The starting design is a 92-residue minibinder that lies against a DUF1893 domain-containing protein from Oscillospiraceae.

Target: MTDAQLHELLKDNGYTLAVLKGDQVVFHSQERGLKPLYQLYRQQPELLRDSVIADKVTGKAAAVLAVLGGAKEVYSDLISEHAFQVLESGGVKTRYGGKAPYIINRTKTGMCPMETLVMDAASPEEGAARLIEFFEGLKEKQNGTEKNERH

Starting design: NVRDFMEKLFEAAYSLYLNYAKENGNFDEKIDEKFKEEGREQGFDVEKIEKKIAKANKKDLLYALDMVLEFVDFFPEDSFLYQVLKKILEKI

Predicted complex (target, then binder):
Amino acid sequence: MTDAQLHELLKDNGYTLAVLKGDQVVFHSQERGLKPLYQLYRQQPELLRDSVIADKVTGKAAAVLAVLGGAKEVYSDLISEHAFQVLESGGVKTRYGGKAPYIINRTKTGMCPMETLVMDAASPEEGAARLIEFFEGLKEKQNGTEKNERH
Amino acid sequence: NVRDFMEKLFEAAYSLYLNYAKENGNFDEKIDEKFKEEGREQGFDVEKIEKKIAKANKKDLLYALDMVLEFVDFFPEDSFLYQVLKKILEKI
């Protein structure tokens, strides 16, 4: 599919994310944020292998997951410079409608918080390790203390 | 590091609640104590966090909102933090 076709795919369906194999959509989401891609990476990573990812907004965290997931191509309506460098260094074909220095946060007061979490990661593997530690830590936080908490 | 970011997210969540409670005149001691309990269980210095929140300006509150909007859906849906934060977000 062309850049224009991938753009229209996202626009016409209200998707923020679509994952394709052989021009077939195998996964899609309308949710804002990294969660759908992160869950796909953790729970169904085989869907990312040799895939084309169409993403409305691609930050560094999403680029890390695309590289490690084995995506062959990413199209983005908007991509950050840091995300672009991760994809190019990871050998992922990269296409986009626009590129920005960083992804702006929702209140337009600075950088998106997700970008800051992985900004200084030295490799995709380090970036993914941070994402996993952080997001799995949020789940454990809600389950209270560890079973062996006594000292 | 990741632990510092978790503390910033907790601070953001607590800040958002305290501002919401102040704006609406509906401060709930049980909710406040639950926040403190959650912070202490994670090893955070809740007293220091409370002092930072007390000094927060409008820009700090907007940052707290951004943090919560970005990460709230990663909490379990039956968790204290998810439920209290989602309720606040519906009102603003």

The binder's helix 1 sets V2, F5, M6 and L9 against the target helix bearing F134 and L138. Binder helix 4 runs from the target's N105–T109 loop across P113 and M114 to K35, and the binder loop after it reaches the target's Q142. All structures and outcomes here are model predictions, with none measured in an experiment. Every mutation is in the binder, and each mutant is built from and compared with the working design, the best so far.

The first mutant combines D66E, F71L and L81A. D66 hydrogen-bonds to the target's N105–T107 stretch, F71 rests on target P113, M114, F134 and F135, and L81 meets target Q142. The prediction flags a possible loss of affinity. E66 trades the hydrogen bonds for a salt bridge to target R106, L71 reaches only target F134, and A81 loses contact. Leucine may be too small to span the hydrophobic patch, though all three changes could contribute.

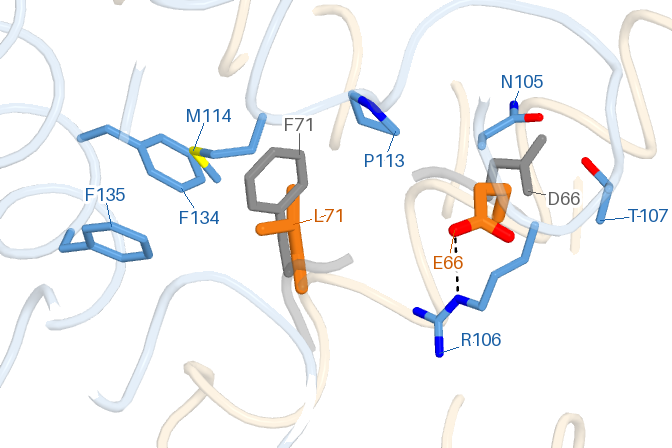
D66E and F71L beside target N105–T107, P113, M114, F134 and F135, with old side chains gray, new ones orange and target residues blue. Throughout, dashed lines are the polar contacts of just the one model drawn; the description keeps to bonds found in a majority of the models.

Next come E41D, L62R and L69R. E41 has no lasting target contact, L62 leans on the target's T107 and T109, and L69 on its R106. In this model, the binder appears worse at binding. D41 stays unengaged and R62 keeps both threonines, but R69 puts a positive charge near target R106, a likely source of repulsion. Binder F75, S79 and L81 also lose target Q142.

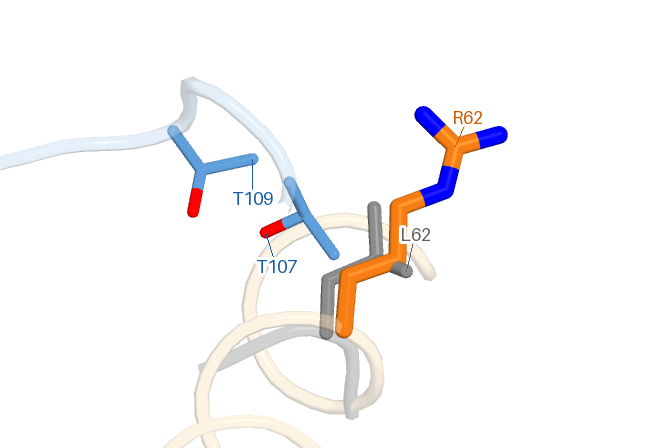
L62R with target T107 and T109.

L62I, D66T and F71W alter the binder's contacts with the target's threonines, its N105–T107 stretch and its hydrophobic patch, respectively. The predicted effect is strongly unfavorable. The model cannot place this mutant reliably, so there are no new contacts to read. Tryptophan may crowd the patch, and β-branched isoleucine and threonine generally suit helices less well than leucine does.

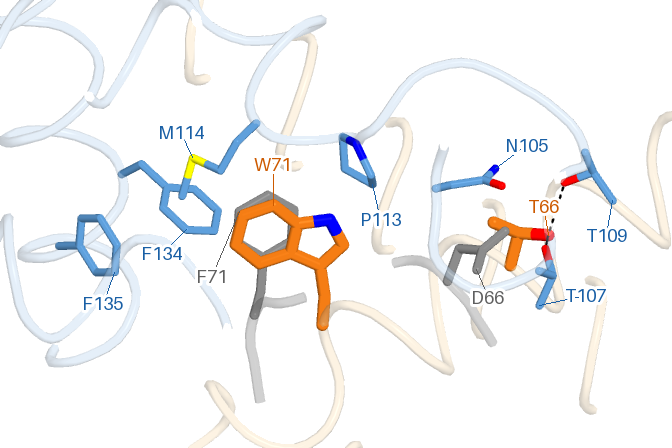
F71W and D66T with target N105, T107, T109, P113, M114, F134 and F135.

Another mutant carries M6Y, Q42M and L69K. M6 lies on the target's F134 and G137, Q42 on K141, and L69 on R106. It is expected to show a large loss of affinity. Y6 gains hydrogen bonds to the target backbone and reaches target L138 and K141, but binder L9 loses that same L138. M42 disengages, and K69 only grazes target R106. The tyrosine may gain its contacts at a neighbor's expense.

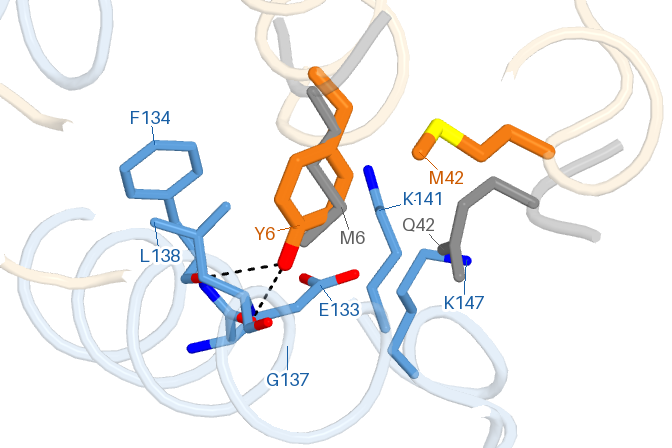
M6Y and Q42M with target E133, F134, G137, L138, K141 and K147.

M6E arrives with F75Y and D78N. M6 covers the target's F134 and G137, F75 touches its L138 and Q142, and D78 makes no steady contact. Under these mutations, predicted binding is better, and this mutant becomes the working design. E6 still touches target F134 and adds a salt bridge to target K141. Y75 keeps the old ring's partners, N78 brushes target N143, and binder E38 gains a hydrogen bond to target Q142. The charge pair is a plausible cause, though it is not tested alone.

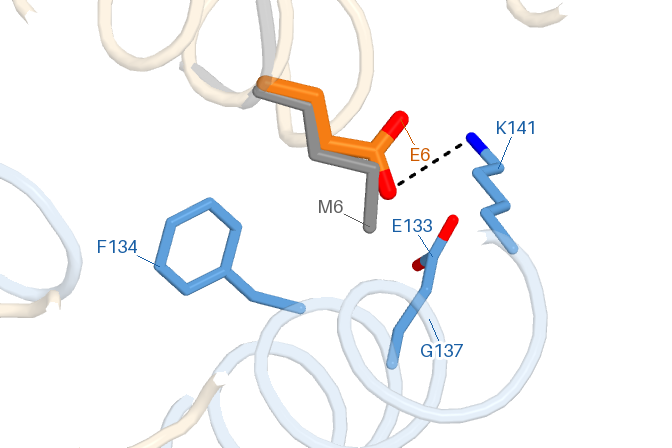
M6E with target E133, F134, G137 and K141.

The next mutant adds E37K, Q42L and D66A. E37 is unengaged, Q42 rests against target K141, and D66 hydrogen-bonds to the target's N105–T107 stretch. The model flags a possible gain in affinity, so all three are carried forward. K37 skims target E149, and L42 stays on K141. A66 gives up the hydrogen bonds but still touches target N105 and T107, while binder L62 gains a backbone hydrogen bond to T107. A small, helix-friendly residue may let this loop settle closer.

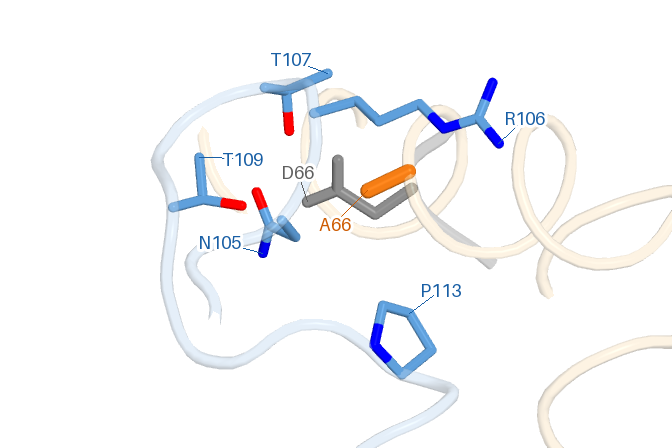
D66A with target N105, R106, T107, T109 and P113.

Y63D is made alone. Y63 only lightly touches the target's N105, T107, T109, M111 and P113. In this model, the mutant appears to bind better, and it becomes the working design. D63 hydrogen-bonds to target T109, and binder E70 regains a contact with target P113. The gain belongs to this one mutation, probably because a short hydrogen-bond acceptor suits the polar loop better than a loosely placed ring.

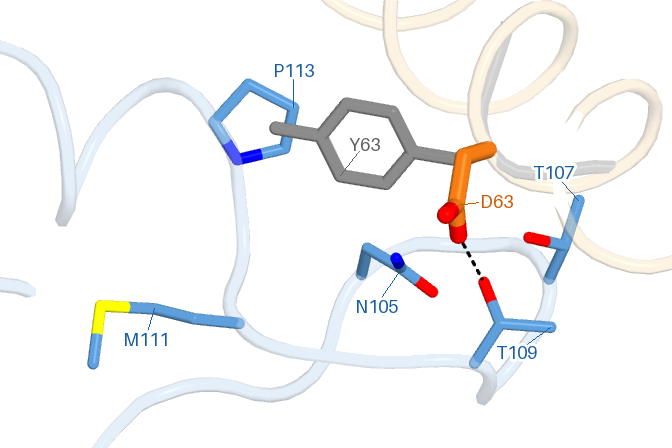
Y63D with target N105, T107, T109, M111 and P113.

R3W, F71M and F80M follow. R3 sits near the like-charged K141 of the target, F71 covers the hydrophobic patch, and F80 grazes target Q142. The computed effect is very unfavorable. W3 removes the like charge and lies against K141, but M71 misses target F135, M80 drifts free, and binder F5 loses target T116. A flexible methionine may fill the patch less well than a flat ring.

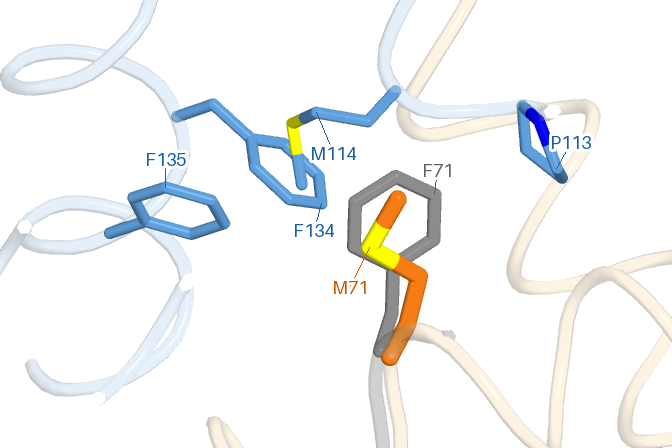
F71M with target P113, M114, F134 and F135.

In the mutant with E41Y, L69N and D73S, the old residues respectively brush target T145, lean on target R106, and make a backbone hydrogen bond to target K35. Predicted affinity falls below that of the working design. Y41 settles on target G144 and T145, N69 adds a backbone hydrogen bond to R106, and S73 keeps the bond to K35. Binder E70 loses target C112, but the contacts do not clearly explain the decline.

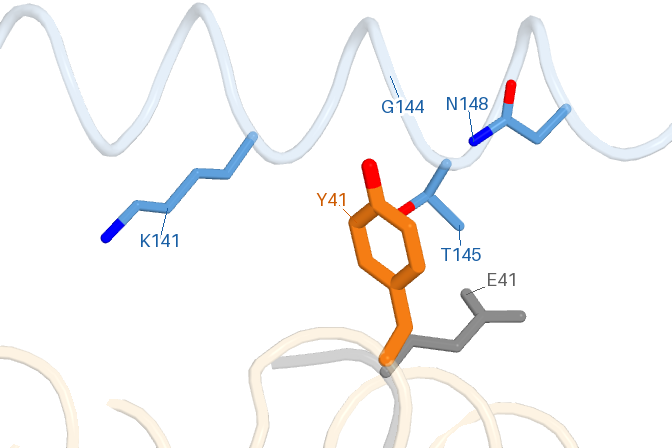
E41Y with target K141, G144, T145 and N148.

L9V, L62Y and E70L are tried together. L9 touches the target's F134 and L138, and L62 its T107 and T109. E70 forms a salt bridge with target R106 while lying along C112, P113 and M114. Modelled binding is much worse, and no dependable pose emerges. Leucine cannot keep that salt bridge and valine shortens a hydrophobic contact, so either could be costly, as could the bulkier tyrosine.

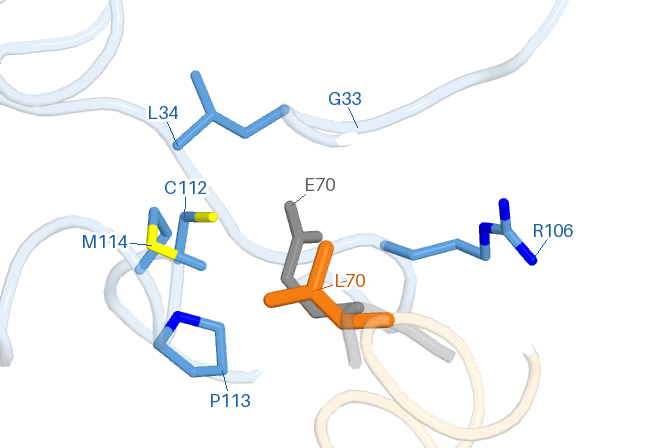
E70L with target G33, L34, R106, C112, P113 and M114.

The next set is L9A, L69F and N78S. L9 bridges target F134 and L138, L69 meets target R106, and N78 skims target N143 and E146. The prediction flags a possible large loss of affinity. A9 reaches only F134, F69 stays on R106, and S78 loses contact. Binder E38, F71 and P76 also lose the target's Q142, F135 and K139, respectively. Shrinking L9 may loosen the fit along this whole target helix.

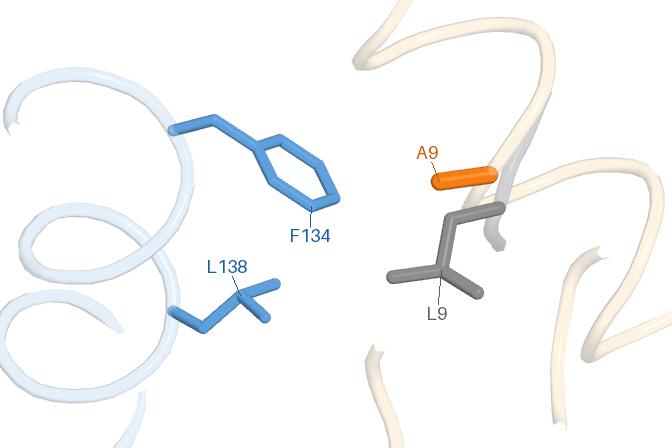
L9A with target F134 and L138.

E6H, K59R and F71P replace a salt bridge to target K141, a glancing contact with target T109, and the ring on the hydrophobic patch. In this model, the binder appears far worse at binding, with no trustworthy placement. Proline likely distorts helix 4 as well as removing the ring, and a mostly neutral histidine would not replace the charge pair.

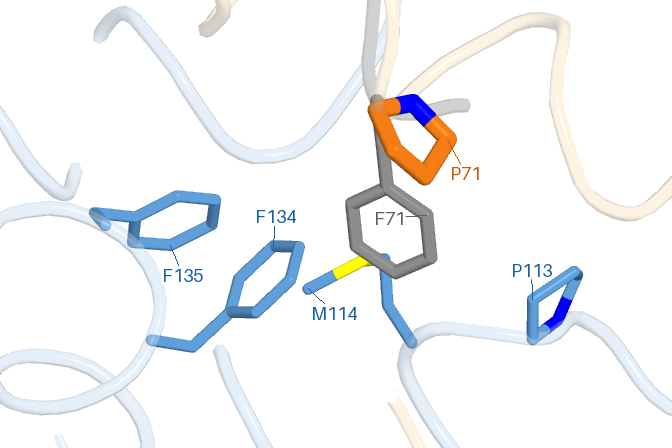
F71P with target P113, M114, F134 and F135.

L9A returns with A66R and Y75I. L9 contacts the target's F134 and L138, A66 its N105 and T107, and Y75 its L138 and Q142. The forecast is strongly unfavorable, and the binder's position is uncertain. Arginine may crowd the target loop and repel its R106, while the other two mutations may uncover target L138.

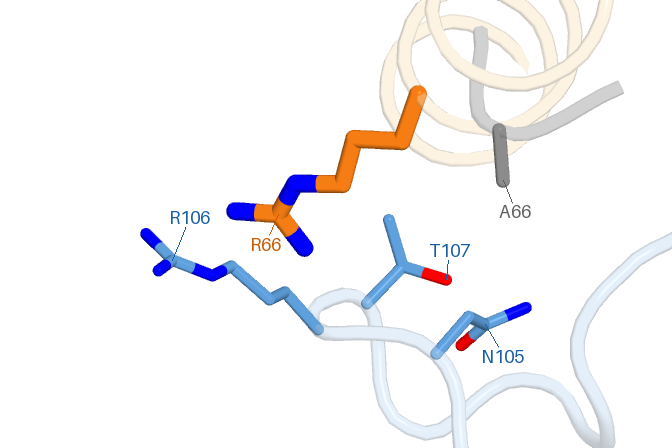
A66R with target N105, R106 and T107.

V2L, E41H and E70W come next. V2 nestles against the target's R130, E133 and F134, E41 grazes T145, and E70 pairs with R106. The mutant is expected to lose much of the working design's affinity, and the model finds no convincing arrangement. Like leucine earlier, tryptophan at position 70 removes the acid, which could matter, although both come with other mutations.

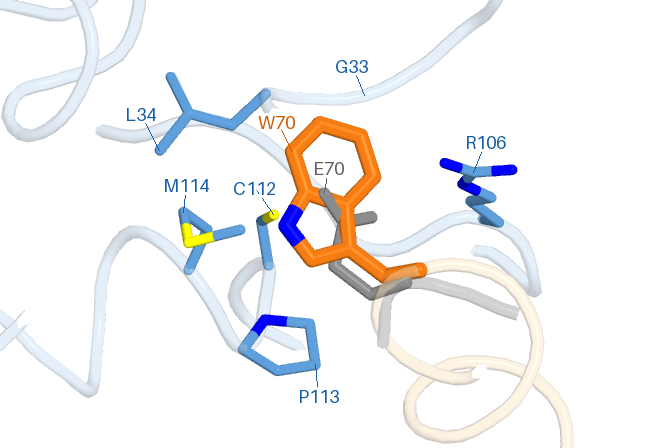
E70W, laid onto the working design's pose, with target G33, L34, R106, C112, P113 and M114.

L9F alone changes the leucine lying on target F134 and L138. Under this mutation, predicted binding is much worse. F9 loses L138 and makes only slight contact with F134. Since the valine and alanine mutants also fare poorly, this site probably needs leucine's particular size and shape, and hydrophobicity is not enough.

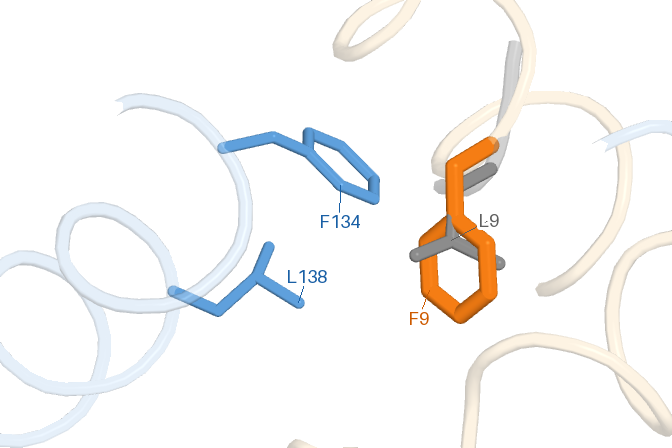
L9F with target F134 and L138.

K37N changes a residue that has no persistent target contact in the working design. The prediction flags little or no change in affinity, and K37 stays. N37 is equally unengaged, which suggests that the lysine contributes little to the earlier gain from E37K, Q42L and D66A.

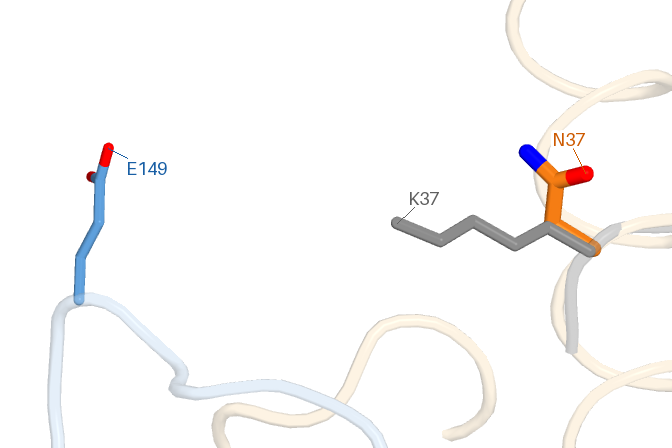
K37N with target E149.

L42E, D63L and F80Q alter a contact with target K141, the hydrogen bond to target T109, and a faint touch on target Q142. In this model, binding appears far worse, and the complex is not reliably resolved. Leucine's side chain cannot make D63's hydrogen bond, a likely cost, though the other mutations may share responsibility.

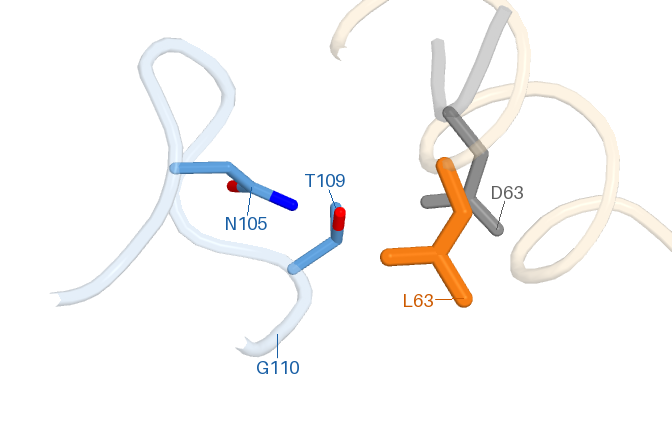
D63L with target N105, T109 and G110.

The best design overall carries M6E, E37K, Q42L, Y63D, D66A, F75Y and D78N. It is predicted to bind far better than the start, with a confidently modelled interface.

Final design: NVRDFEEKLFEAAYSLYLNYAKENGNFDEKIDEKFKKEGRELGFDVEKIEKKIAKANKKDLLDALAMVLEFVDFYPENSFLYQVLKKILEKI

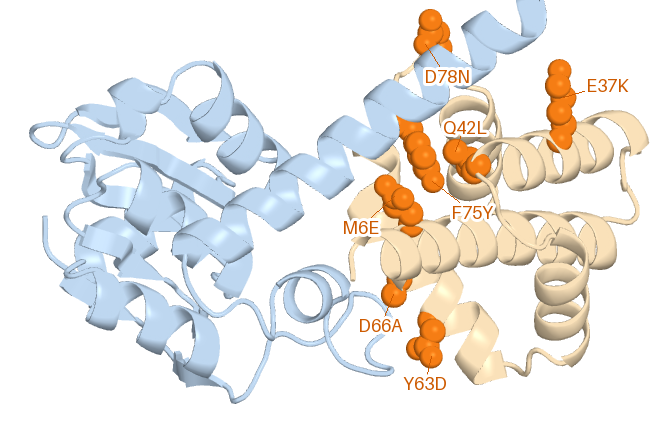
The final complex, with the target pale blue, the binder pale orange and side chains that differ from the start as orange spheres.

The predictions favor a closely fitted hydrophobic center on this target. Binder L9 lies on target F134 and L138, and binder F71 spans target P113, M114, F134 and F135. Binder V2, F5, M67 and F74 extend that surface, with an aromatic residue at 75 covering target L138 and Q142.

Around the center, they favor acids facing the target's basic and polar groups: binder E6 at K141, E70 at R106, and D63 at T109. They also favor a small alanine at binder position 66 and leucines at 42, 62 and 69, while position 37 seems tolerant.

They disfavor smaller or larger residues at binder position 9, replacing F71, losing the acid at 63 or 70, and placing positive charge near target R106. Among the retained residues, only L9 and D63 have support from single mutations, so the other preferences remain inferences from contacts and from mutations made together.